The target is a bacterial transcription regulator PadR N-terminal domain-containing protein.

Target sequence: MLNKQEILRGLTDTLILGRLYSKDSYGYEINKQIHQKSSSLFQLTEATLYTAFRRLEAAGLLTSYWGDGDTGARRRYYSITKTGKKLYRENVNDWEGFSAAISGLLEL

Starting antibody Fv, numbered sequentially along each chain: VH: EVQLQESGPSLVKPSQTLSLTCSVTGDSIASHYWSWIRKFPGNKLEYMGYIVDEDDAGYHPSLKSRISITRDTSKNQHYLQLSSVTTEDTATYYCANKKLVYWGEGTLVTVSA VL: DIVLTQSPATLSVTPGDSVSLSCRASQSVEVYLHWYQQKSHESPRLLIKYVRQLLSGIPSRFSGSGSGTDFTLSINSVETEDFGMYFCQQNRKSLYTFGGGTKLEIK

The two are predicted to dock like this:
């Protein structure tokens, strides 16, 4: 069996950018969406997630701000930048070529 | 099913601006990337450029001083403008998605005095 | 700019012949090389993506091969419906380019 979580770990930053592409969000919701949309194949630890947020923000791919929910709890929201959107689109295209090459290598 | 249709004048005079519209049905243009391609007499294809959104468009270097690709998401249309045309701009113009899987039927534009 | 050079410019064959069409890139495009067919008065039709992946509905007599800078489209046992123009196209760079085309015509 493939170690799917290990394979997907190299995509962490791209997966986060993808969740933020159309809408700002916060850590719990981002991780929940990644888990759900991967059909439960992949879930980030909190440490991995917030380390990635710091890296992406430092690289100018995200910004963040504090927001209030209806319940009054403060949450740190992340917003993708124009540079972050461009990188995400490039990475999706690179993935398509890379996955085509890998599938060709793995065919019997 | 995604469908694309080009529309605009079939005859344009030299020095004028060529303006074409691509109407998209079956999907929203806001979630995709869109391209313009032309085919010259003699069957040569040229990729003219693309638009992702108002902040991300790219143009063929030989055209970048004369070309503009824009969009109107409320009408689900994107547009090509090519200024200062000459007879060498006579071609069939196509719109397509960025991966060039879905193409319009094409529209012949002749540049002639 | 990545220049794609197709050869031959014209290929005259009899139905039933098998043929190969060449596309050479001025620099590596890795696997980002695609093949299109265009018949008279039609829009280009994508046949093969990423060198060798046939699109759904494309007959198995079509195949693609190559990598990097040298690519081939092969048609085993050409049928009358296959005559027309064939283009290679690269998307390794964001400003795509097309080859000059090969015309496949009846002998």
């Amino acid at each position: 069996m493939l170690n799917k979580q290990e394979i997907l770990r190299g995509l962490t930053d791209t997966l986060i950018l993808g969740r933020l592409y159309s809408k700002d969000s916060y850590g719990y919701e981002i991780n929940k969406q990644i888990h759900q949309k991967s059909s439960s194949l992949f879930q980030l630890t909190e440490a991995t997630l917030y380390t990635a947020f710091r890296r992406l923000e430092a690289a100018g791919l995200l910004t963040s701000y504090w927001g209030d929910g209806d319940t009054g709890a403060r949450r740190r929201y992340y917003s993708i930048t124009k540079t972050g959107k461009k990188l995400y689109r490039e990475n999706v295209n690179d993935w398509e070529g890379f996955s085509a090459a890998i599938s060709g290598l793995l065919e019997l | 099913e995604v469908q694309l249709q080009e529309s605009g004048p079939s005859l344009v005079k030299p020095s004028q601006t060529l303006s074409l519209t691509c109407s998209v049905t079956g999907d929203s243009i806001a979630s995709h990337y869109w391209s313009w391609i032309r085919k010259f007499p003699g069957n040569k294809l040229e990729y003219m450029g693309y638009i992702v959104d108002e902040d991300d468009a790219g143009y063929h270097p030989s055209l970048k001083s004369r070309i503009s690709i824009t969009r109107d998401t409320s009408k689900n249309q994107h547009y090509l403008q090519l200024s200062s045309v000459t007879t060498e701009d006579t071609a069939t113009y196509y719109c397509a998605n960025k991966k060039l899987v879905y193409w319009g039927e094409g529209t012949l534009v002749t540049v002639s005095a | 700019d990545i220049v794609l050079t197709q050869s031959p410019a014209t290929l005259s064959v009899t139905p039933g012949d098998s043929v190969s069409l060449s596309c050479r890139a001025s620099q590596s495009v890795e696997v980002y090389l695609h093949w299109y067919q265009q018949k008279s008065h039609e829009s280009p039709r994508l046949l093969i993506k990423y060198v060798r992946q046939l699109l759904s509905g494309i007959p198995s007599r079509f195949s693609g091969s190559g990598s990097g800078t040298d690519f081939t489209l092969s048609i085993n046992s050409v049928e009358t419906e296959d005559f027309g123009m064939y283009f290679c196209q690269q998307n390794r760079k964001s400003l795509y380019t097309f080859g000059g085309g090969t015309k496949l015509e009846i002998k």

All structures and outcomes here come from modelling rather than measurement, so any statement about binding is a prediction.

Q: What happens when light glutamine 53, in CDR-L2, is changed to lysine?

A: The design underperforms the starting sequence in silico. The change swaps a neutral amide for a positive charge, but neither version can be placed reliably on the target, so contacts cannot explain the result. The starting sequence remains the parent.

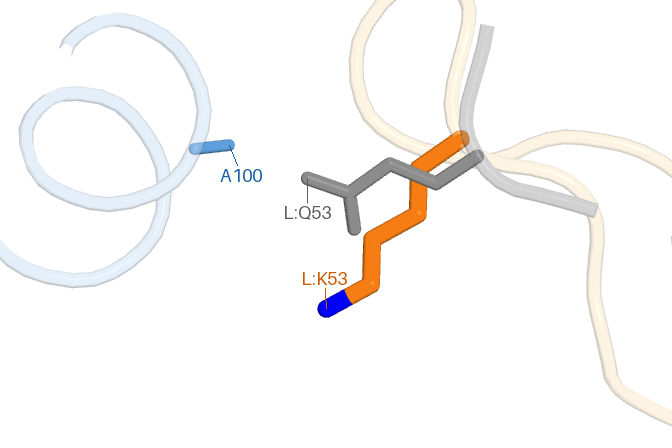
Light glutamine 53 to lysine near target Ala100, with the old side chain gray, the new one orange and the target's residues blue. Only one of the repeated predictions is pictured each time, with dashes for its possible hydrogen bonds; the text counts only contacts that most of the models share.

Q: How does the design fare with light tyrosine 50 to alanine, in the same loop?

A: It underperforms the parent in silico. An aromatic ring shrinks to a methyl group, and the binding position is uncertain both before and after, leaving no particular contact to blame. The tyrosine stays.

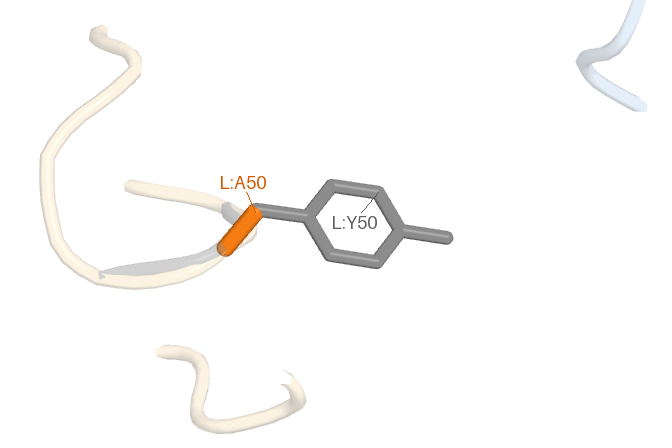
Light tyrosine 50 to alanine, with the old binder laid onto the new pose and no target residue close enough to draw.

Q: What comes of light asparagine 91 to alanine, in CDR-L3?

A: This design outperforms the parent in silico and takes its place. The antibody now settles into a credible position on the target, although Ala91 makes no consistent contact itself. The benefit may be indirect, with a small nonpolar side chain letting the loop or its neighbors fit more easily.

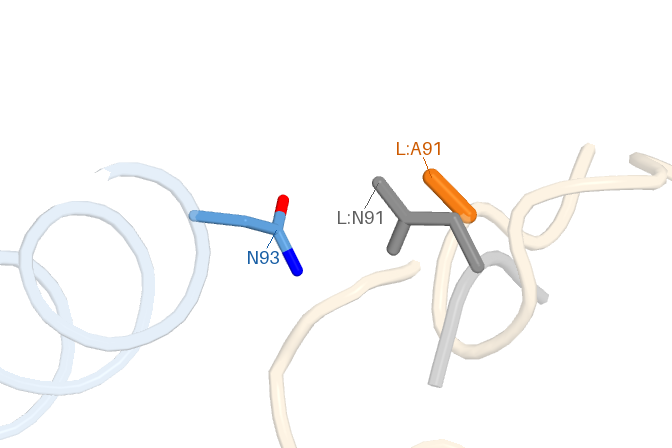
Light asparagine 91 to alanine, shown with target Asn93.

Q: What if heavy tyrosine 33 to tryptophan, in CDR-H1, is paired with light valine 31 to phenylalanine, in CDR-L1?

A: The pair underperforms in silico by a wide margin and is dropped. In the parent, heavy Tyr33 rests against target Arg89, and light Val31 against target Gly97 and Ala101. With both side chains enlarged, the model no longer finds a dependable binding position. Crowding is a plausible cause, though it could arise at either site.

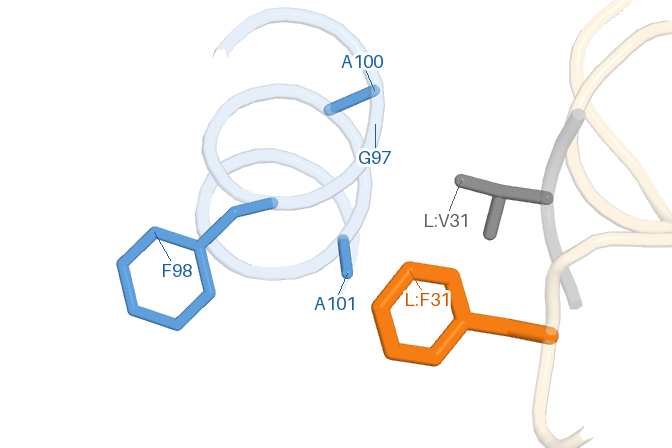
Light valine 31 to phenylalanine, shown with target Gly97, Phe98, Ala100 and Ala101.

Q: How do heavy glycine 58 to glutamate, in CDR-H2, and light alanine 91 to serine work together?

A: In silico they greatly underperform the parent, which is kept. Neither original residue holds a regular contact with the target, yet the placement of the antibody becomes uncertain. A polar group at light 91 may undo what alanine achieved, but the new charge at heavy 58 could also be responsible.

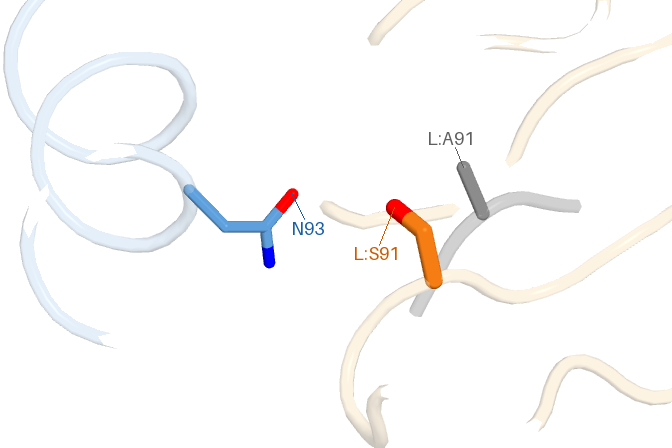
Light alanine 91 to serine, shown with target Asn93.

Q: What follows from heavy lysine 98 to arginine, in CDR-H3, with light tyrosine 32 to tryptophan, in CDR-L1?

A: The design outperforms in silico and becomes the parent. Heavy Lys98 had no stable partner, whereas arginine, with its longer reach and broad charged tip, forms a salt bridge with target Glu96. Light Tyr32 hydrogen-bonded to the backbone of target Asn93 and lay against Gly97. Tryptophan keeps both interactions, adds a further hydrogen bond to Asn93, and spreads over Asn93 and Asp94. Glycine leaves a helix surface open, which can suit a flat ring.

Nearby, light Tyr50 gives up a hydrogen bond to target Glu96 and gains contact with Gly97. Light Gln53 now hydrogen-bonds to the backbone of target Ala100, and the backbone of light Ala91 to target Asn93. Either change, or both, may drive the improvement.

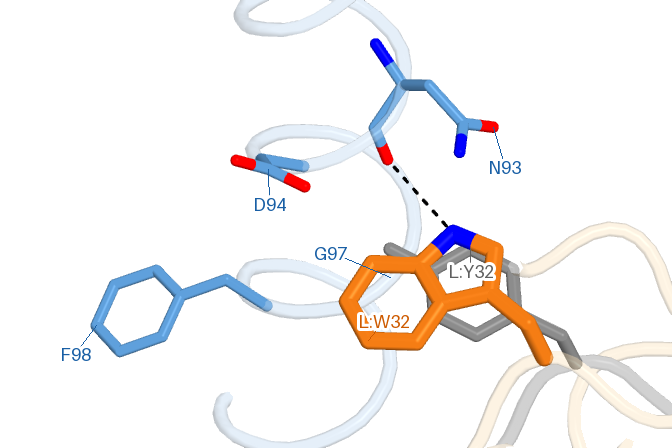
Light tyrosine 32 to tryptophan, shown with target Asn93, Asp94, Gly97 and Phe98.

Q: What is the effect of light tyrosine 50 to glycine?

A: It underperforms heavily in silico, so the tyrosine is retained. The parent's ring covers target Glu96, Gly97 and Ala100, and without it the model cannot dock the antibody convincingly. Together with the alanine result, this suggests that the position needs a sizeable side chain to fill the space over these helical residues.

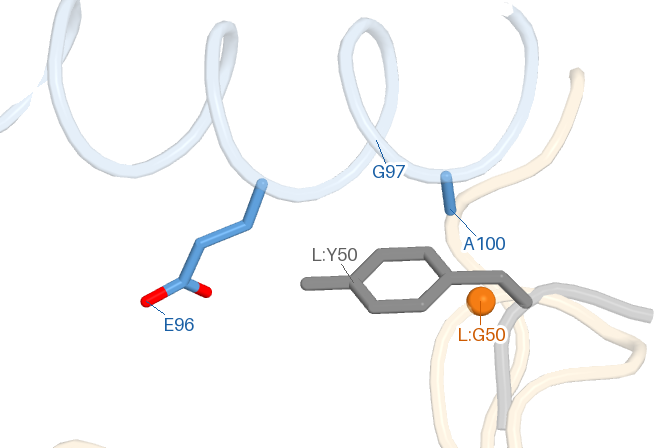
Light tyrosine 50 to glycine, shown with target Glu96, Gly97 and Ala100.

Q: Where do heavy tyrosine 33 to lysine and heavy arginine 98 to asparagine leave the design?

A: They leave it underperforming the parent in silico, and neither is kept. Heavy Tyr33 leaned on target Arg89, and heavy Arg98 paired with target Glu96. Neither replacement engages the target consistently. Asparagine is short and uncharged, so it cannot supply the salt bridge, but the loss at position 33 may matter too.

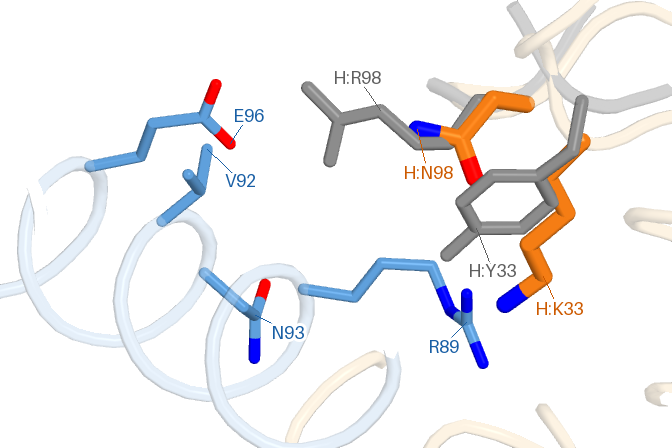
Heavy arginine 98 to asparagine and heavy tyrosine 33 to lysine, shown with target Arg89, Val92, Asn93 and Glu96.

Q: What about heavy tyrosine 33 to isoleucine, heavy arginine 98 to tyrosine and light tyrosine 50 to phenylalanine?

A: This combination underperforms in silico and is set aside. Heavy Ile33 still meets target Arg89, and light Phe50 covers target Glu96, Gly97 and Ala100 as tyrosine did. Heavy Tyr98, however, offers nothing in place of the salt bridge to Glu96. Elsewhere, heavy Asp56 gains contact with target Lys82, while light Gln53 loses its hydrogen bond to the target's Ala100 backbone. The missing salt bridge is a likely contributor, though it is not tested alone.

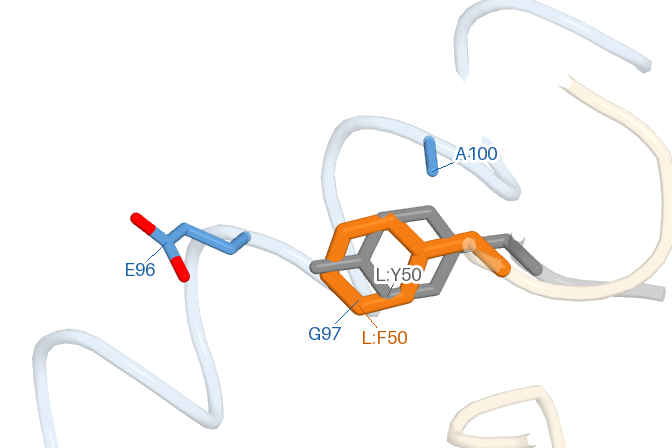
Light tyrosine 50 to phenylalanine, shown with target Glu96, Gly97 and Ala100.

Q: What do heavy glycine 58 to isoleucine, light leucine 55 to glutamate and light serine 94 to glutamate do together?

A: They outperform the parent in silico, and all three are carried forward. None of the old residues touched the target reliably. Now heavy Ile58 lies against target Arg89, and light Glu94, in CDR-L3, forms a salt bridge with it. Arginine suits this pairing because it offers both a hydrocarbon stem and a positive tip. Light Glu55, in CDR-L2, finds no partner.

Heavy Val52 moves from target Arg89 to Tyr21, heavy Asp56 hydrogen-bonds to Tyr21, and heavy Asp53 to the target's loop residue Ser22. Light Trp32 loses its added hydrogen bond to target Asn93. The wider CDR-H2 footprint may help, but the credit belongs to the changes as a group.

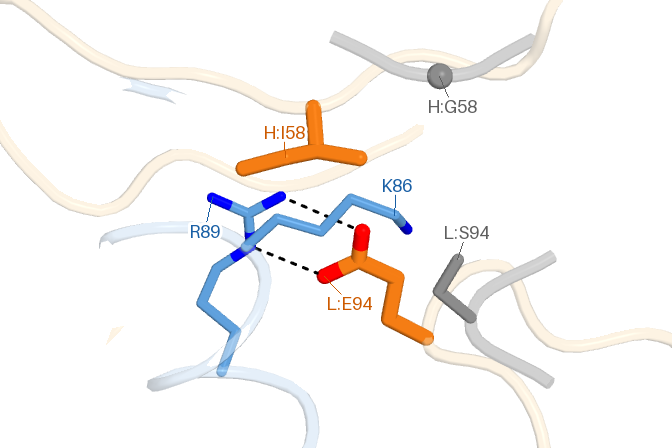
Light serine 94 to glutamate and heavy glycine 58 to isoleucine, shown with target Lys86 and Arg89.

Q: How does a design with heavy aspartate 53 to tyrosine, heavy isoleucine 58 to glutamine and light valine 31 to glutamine compare?

A: It underperforms in silico, and the parent stands. Heavy Tyr53 trades the hydrogen bond to target Ser22 for surface contact with Tyr21 and Ser22. Heavy Gln58 stays against target Arg89 and adds a hydrogen bond to it, while light Gln31 loses valine's contact with target Gly97. The new interactions apparently do not repay the lost ones.

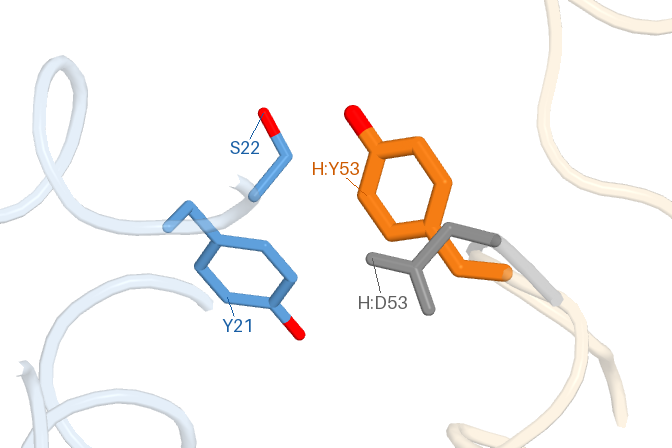
Heavy aspartate 53 to tyrosine, shown with target Tyr21 and Ser22.

Q: What does light valine 29 to isoleucine, in CDR-L1, do?

A: It roughly matches the parent in silico and is not adopted. Neither side chain has a lasting contact with the target, so an extra carbon here seems to matter little.

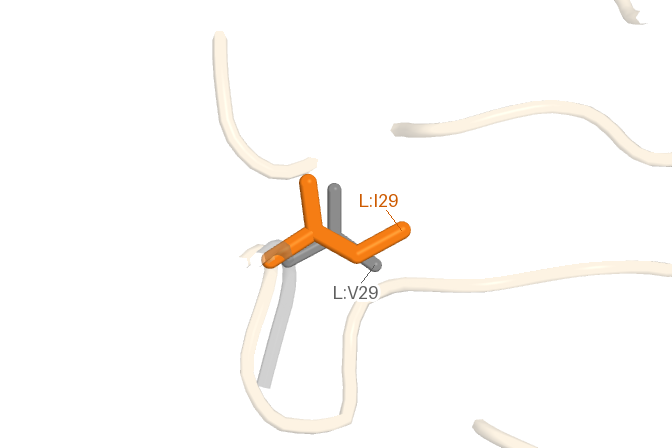
Light valine 29 to isoleucine, with no target residue close enough to draw.

Q: What results from heavy aspartate 53 to serine, heavy arginine 98 to leucine and heavy lysine 99 to arginine?

A: The parent is kept, as this design underperforms it in silico. Heavy Ser53 does not maintain the hydrogen bond to target Ser22, and heavy Leu98 cannot form the salt bridge to target Glu96. Heavy Arg99, in CDR-H3, keeps lysine's salt bridge to Glu96 but not its close packing. Heavy Asp56 also loses a salt bridge to target Arg89. With polar links gone at several sites, no single change can be blamed.

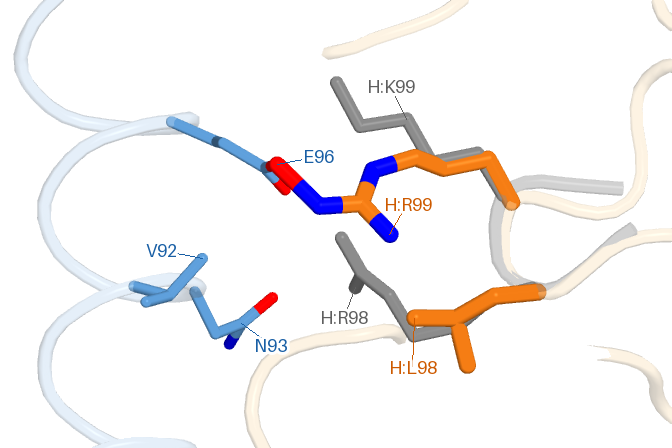
Heavy lysine 99 to arginine and heavy arginine 98 to leucine, shown with target Val92, Asn93 and Glu96.

Q: How does the design respond to heavy tyrosine 50 to aspartate, light glutamine 53 to tryptophan and light glutamate 94 to glutamine?

A: It underperforms in silico, and the changes are discarded. Heavy Tyr50, in CDR-H2, only grazed target Arg89, and aspartate makes no regular contact. Light Trp53 keeps the hydrogen bond to the target's Ala100 backbone but shifts its packing from Ala100 to Ser103, Gly104 and Glu107. Neutral light Gln94 loses the salt bridge to target Arg89.

New salt bridges join heavy Asp53 to target Lys85 and light Arg52 to target Glu107. Meanwhile, heavy Asp53 releases target Ser22, heavy Lys99 stops packing against target Glu96, and the backbone of light Arg92 loses its hydrogen bond to target Asn93. Gains at the edges seem not to offset losses at the center.

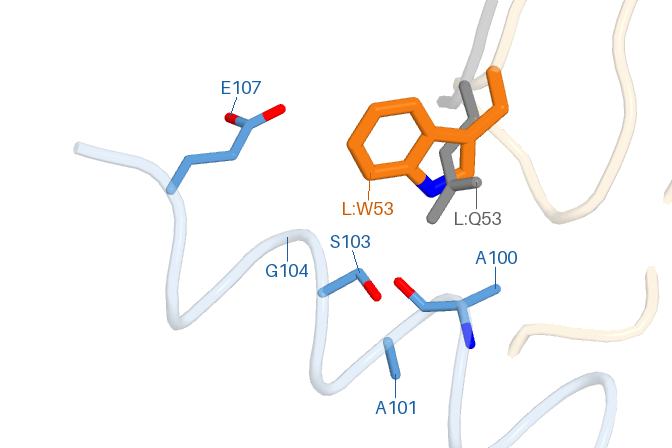
Light glutamine 53 to tryptophan, shown with target Ala100, Ala101, Ser103, Gly104 and Glu107.

Q: What happens with heavy valine 101 to aspartate, in CDR-H3?

A: The design is about level with the parent in silico, and valine stays. Neither residue engages the target consistently, which may be why the added charge has so little effect.

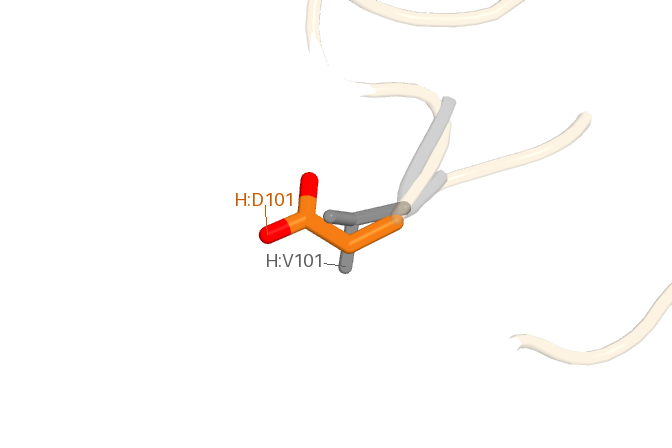
Heavy valine 101 to aspartate, with no target residue close enough to draw.

Q: And heavy aspartate 53 to leucine with heavy isoleucine 58 to glutamate?

A: Together they underperform in silico and are not retained. Heavy Leu53 rests on target Tyr21 and Ser22 but gives up the hydrogen bond to Ser22. Heavy Glu58 exchanges isoleucine's packing against target Arg89 for a salt bridge, and the light Arg92 backbone loses its hydrogen bond to target Asn93. Since the parent already supplies Arg89 with acidic partners, another may be worth less than nonpolar cover.

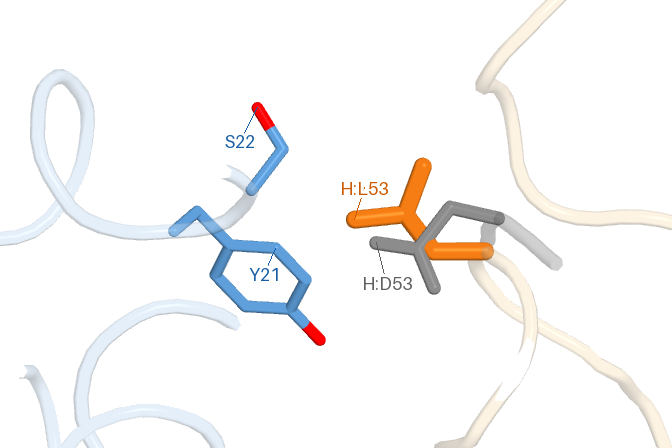
Heavy aspartate 53 to leucine, shown with target Tyr21 and Ser22.

Q: What is the outcome of heavy tyrosine 33 to arginine with light valine 31 to isoleucine?

A: This design outperforms in silico and becomes the parent. Heavy Tyr33 no longer has a dependable target contact at this stage, and arginine makes none either. Light Val31 sat against target Gly97, whereas isoleucine just brushes Gly97 and Ala101. Heavy Lys99 also loses its salt bridge to target Glu96. These contacts do not explain the gain.

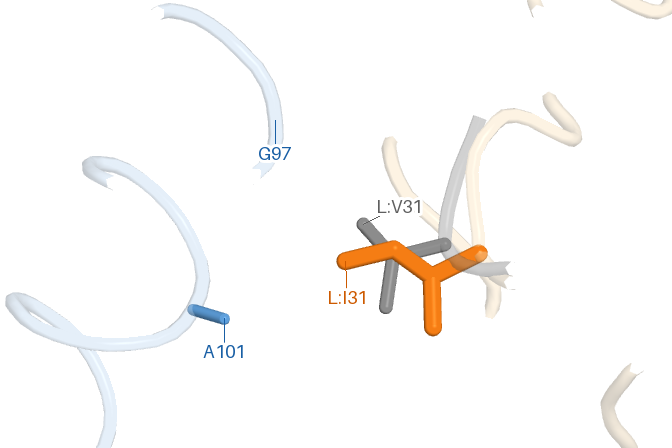
Light valine 31 to isoleucine, shown with target Gly97 and Ala101.

Q: What comes of light valine 29 to isoleucine alongside light leucine 54 to arginine, in CDR-L2?

A: In silico the design performs much like the parent, which is kept. Neither position holds a contact with the target before or after. Heavy Lys99 regains its salt bridge to target Glu96, with no clear benefit.

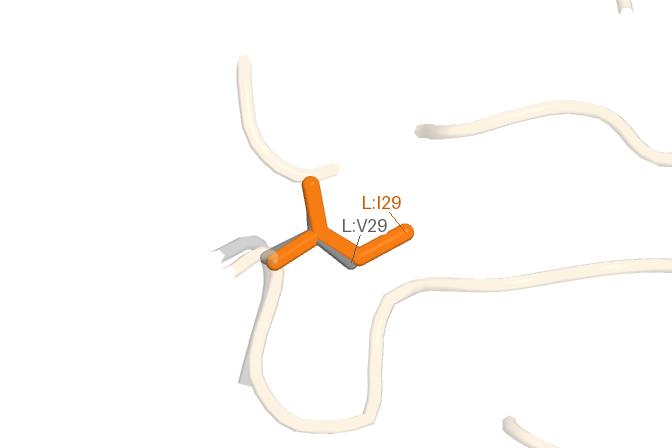
Light valine 29 to isoleucine, with no target residue near enough to be shown.

The best design is therefore the one that introduces heavy Arg33 and light Ile31. It also carries heavy Ile58 and Arg98, and light Trp32, Glu55, Ala91 and Glu94. It far outperforms the start in silico, and its interface is predicted with confidence.

Its sequence is: VH: EVQLQESGPSLVKPSQTLSLTCSVTGDSIASHRWSWIRKFPGNKLEYMGYIVDEDDAIYHPSLKSRISITRDTSKNQHYLQLSSVTTEDTATYYCANRKLVYWGEGTLVTVSA VL: DIVLTQSPATLSVTPGDSVSLSCRASQSVEIWLHWYQQKSHESPRLLIKYVRQLESGIPSRFSGSGSGTDFTLSINSVETEDFGMYFCQQARKELYTFGGGTKLEIK

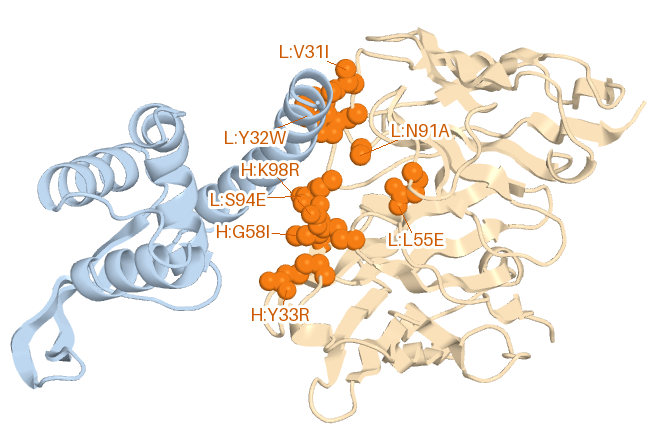
The whole final complex, with the target pale blue, the binder pale orange and the side chains that differ from the start as orange spheres.

The predictions favor a binder that follows the target's helical surface from Arg89 to Ala100. Over target Gly97 and its neighbors, they favor aromatic rings at light 32 and light 50, here tryptophan and tyrosine. Target Asn93 takes hydrogen bonds from light Trp32 and the backbones of light Ala91 and Arg92, with a small nonpolar side chain preferred at light 91. Light Gln53 hydrogen-bonds to the target's Ala100 backbone.

Around this center, the models favor complementary charges: heavy Arg98 for target Glu96, light Arg92 for target Asp94, and light Glu94 and heavy Asp56 for target Arg89. Nonpolar cover from heavy Ile58 also suits Arg89, while heavy Lys99 lies against Glu96. At target Tyr21 and Ser22, heavy Val52 provides packing, and heavy Asp53 and Asp56 provide hydrogen bonds.

The clearest thing to avoid, by these predictions, is a tiny side chain at light 50. Designs also fare worse when they remove the charge at heavy 98 or light 94, replace heavy Asp53, put a polar residue at heavy 58, or enlarge heavy 33 and light 31 to tryptophan and phenylalanine. Those changes all come in combinations, so their individual costs remain uncertain.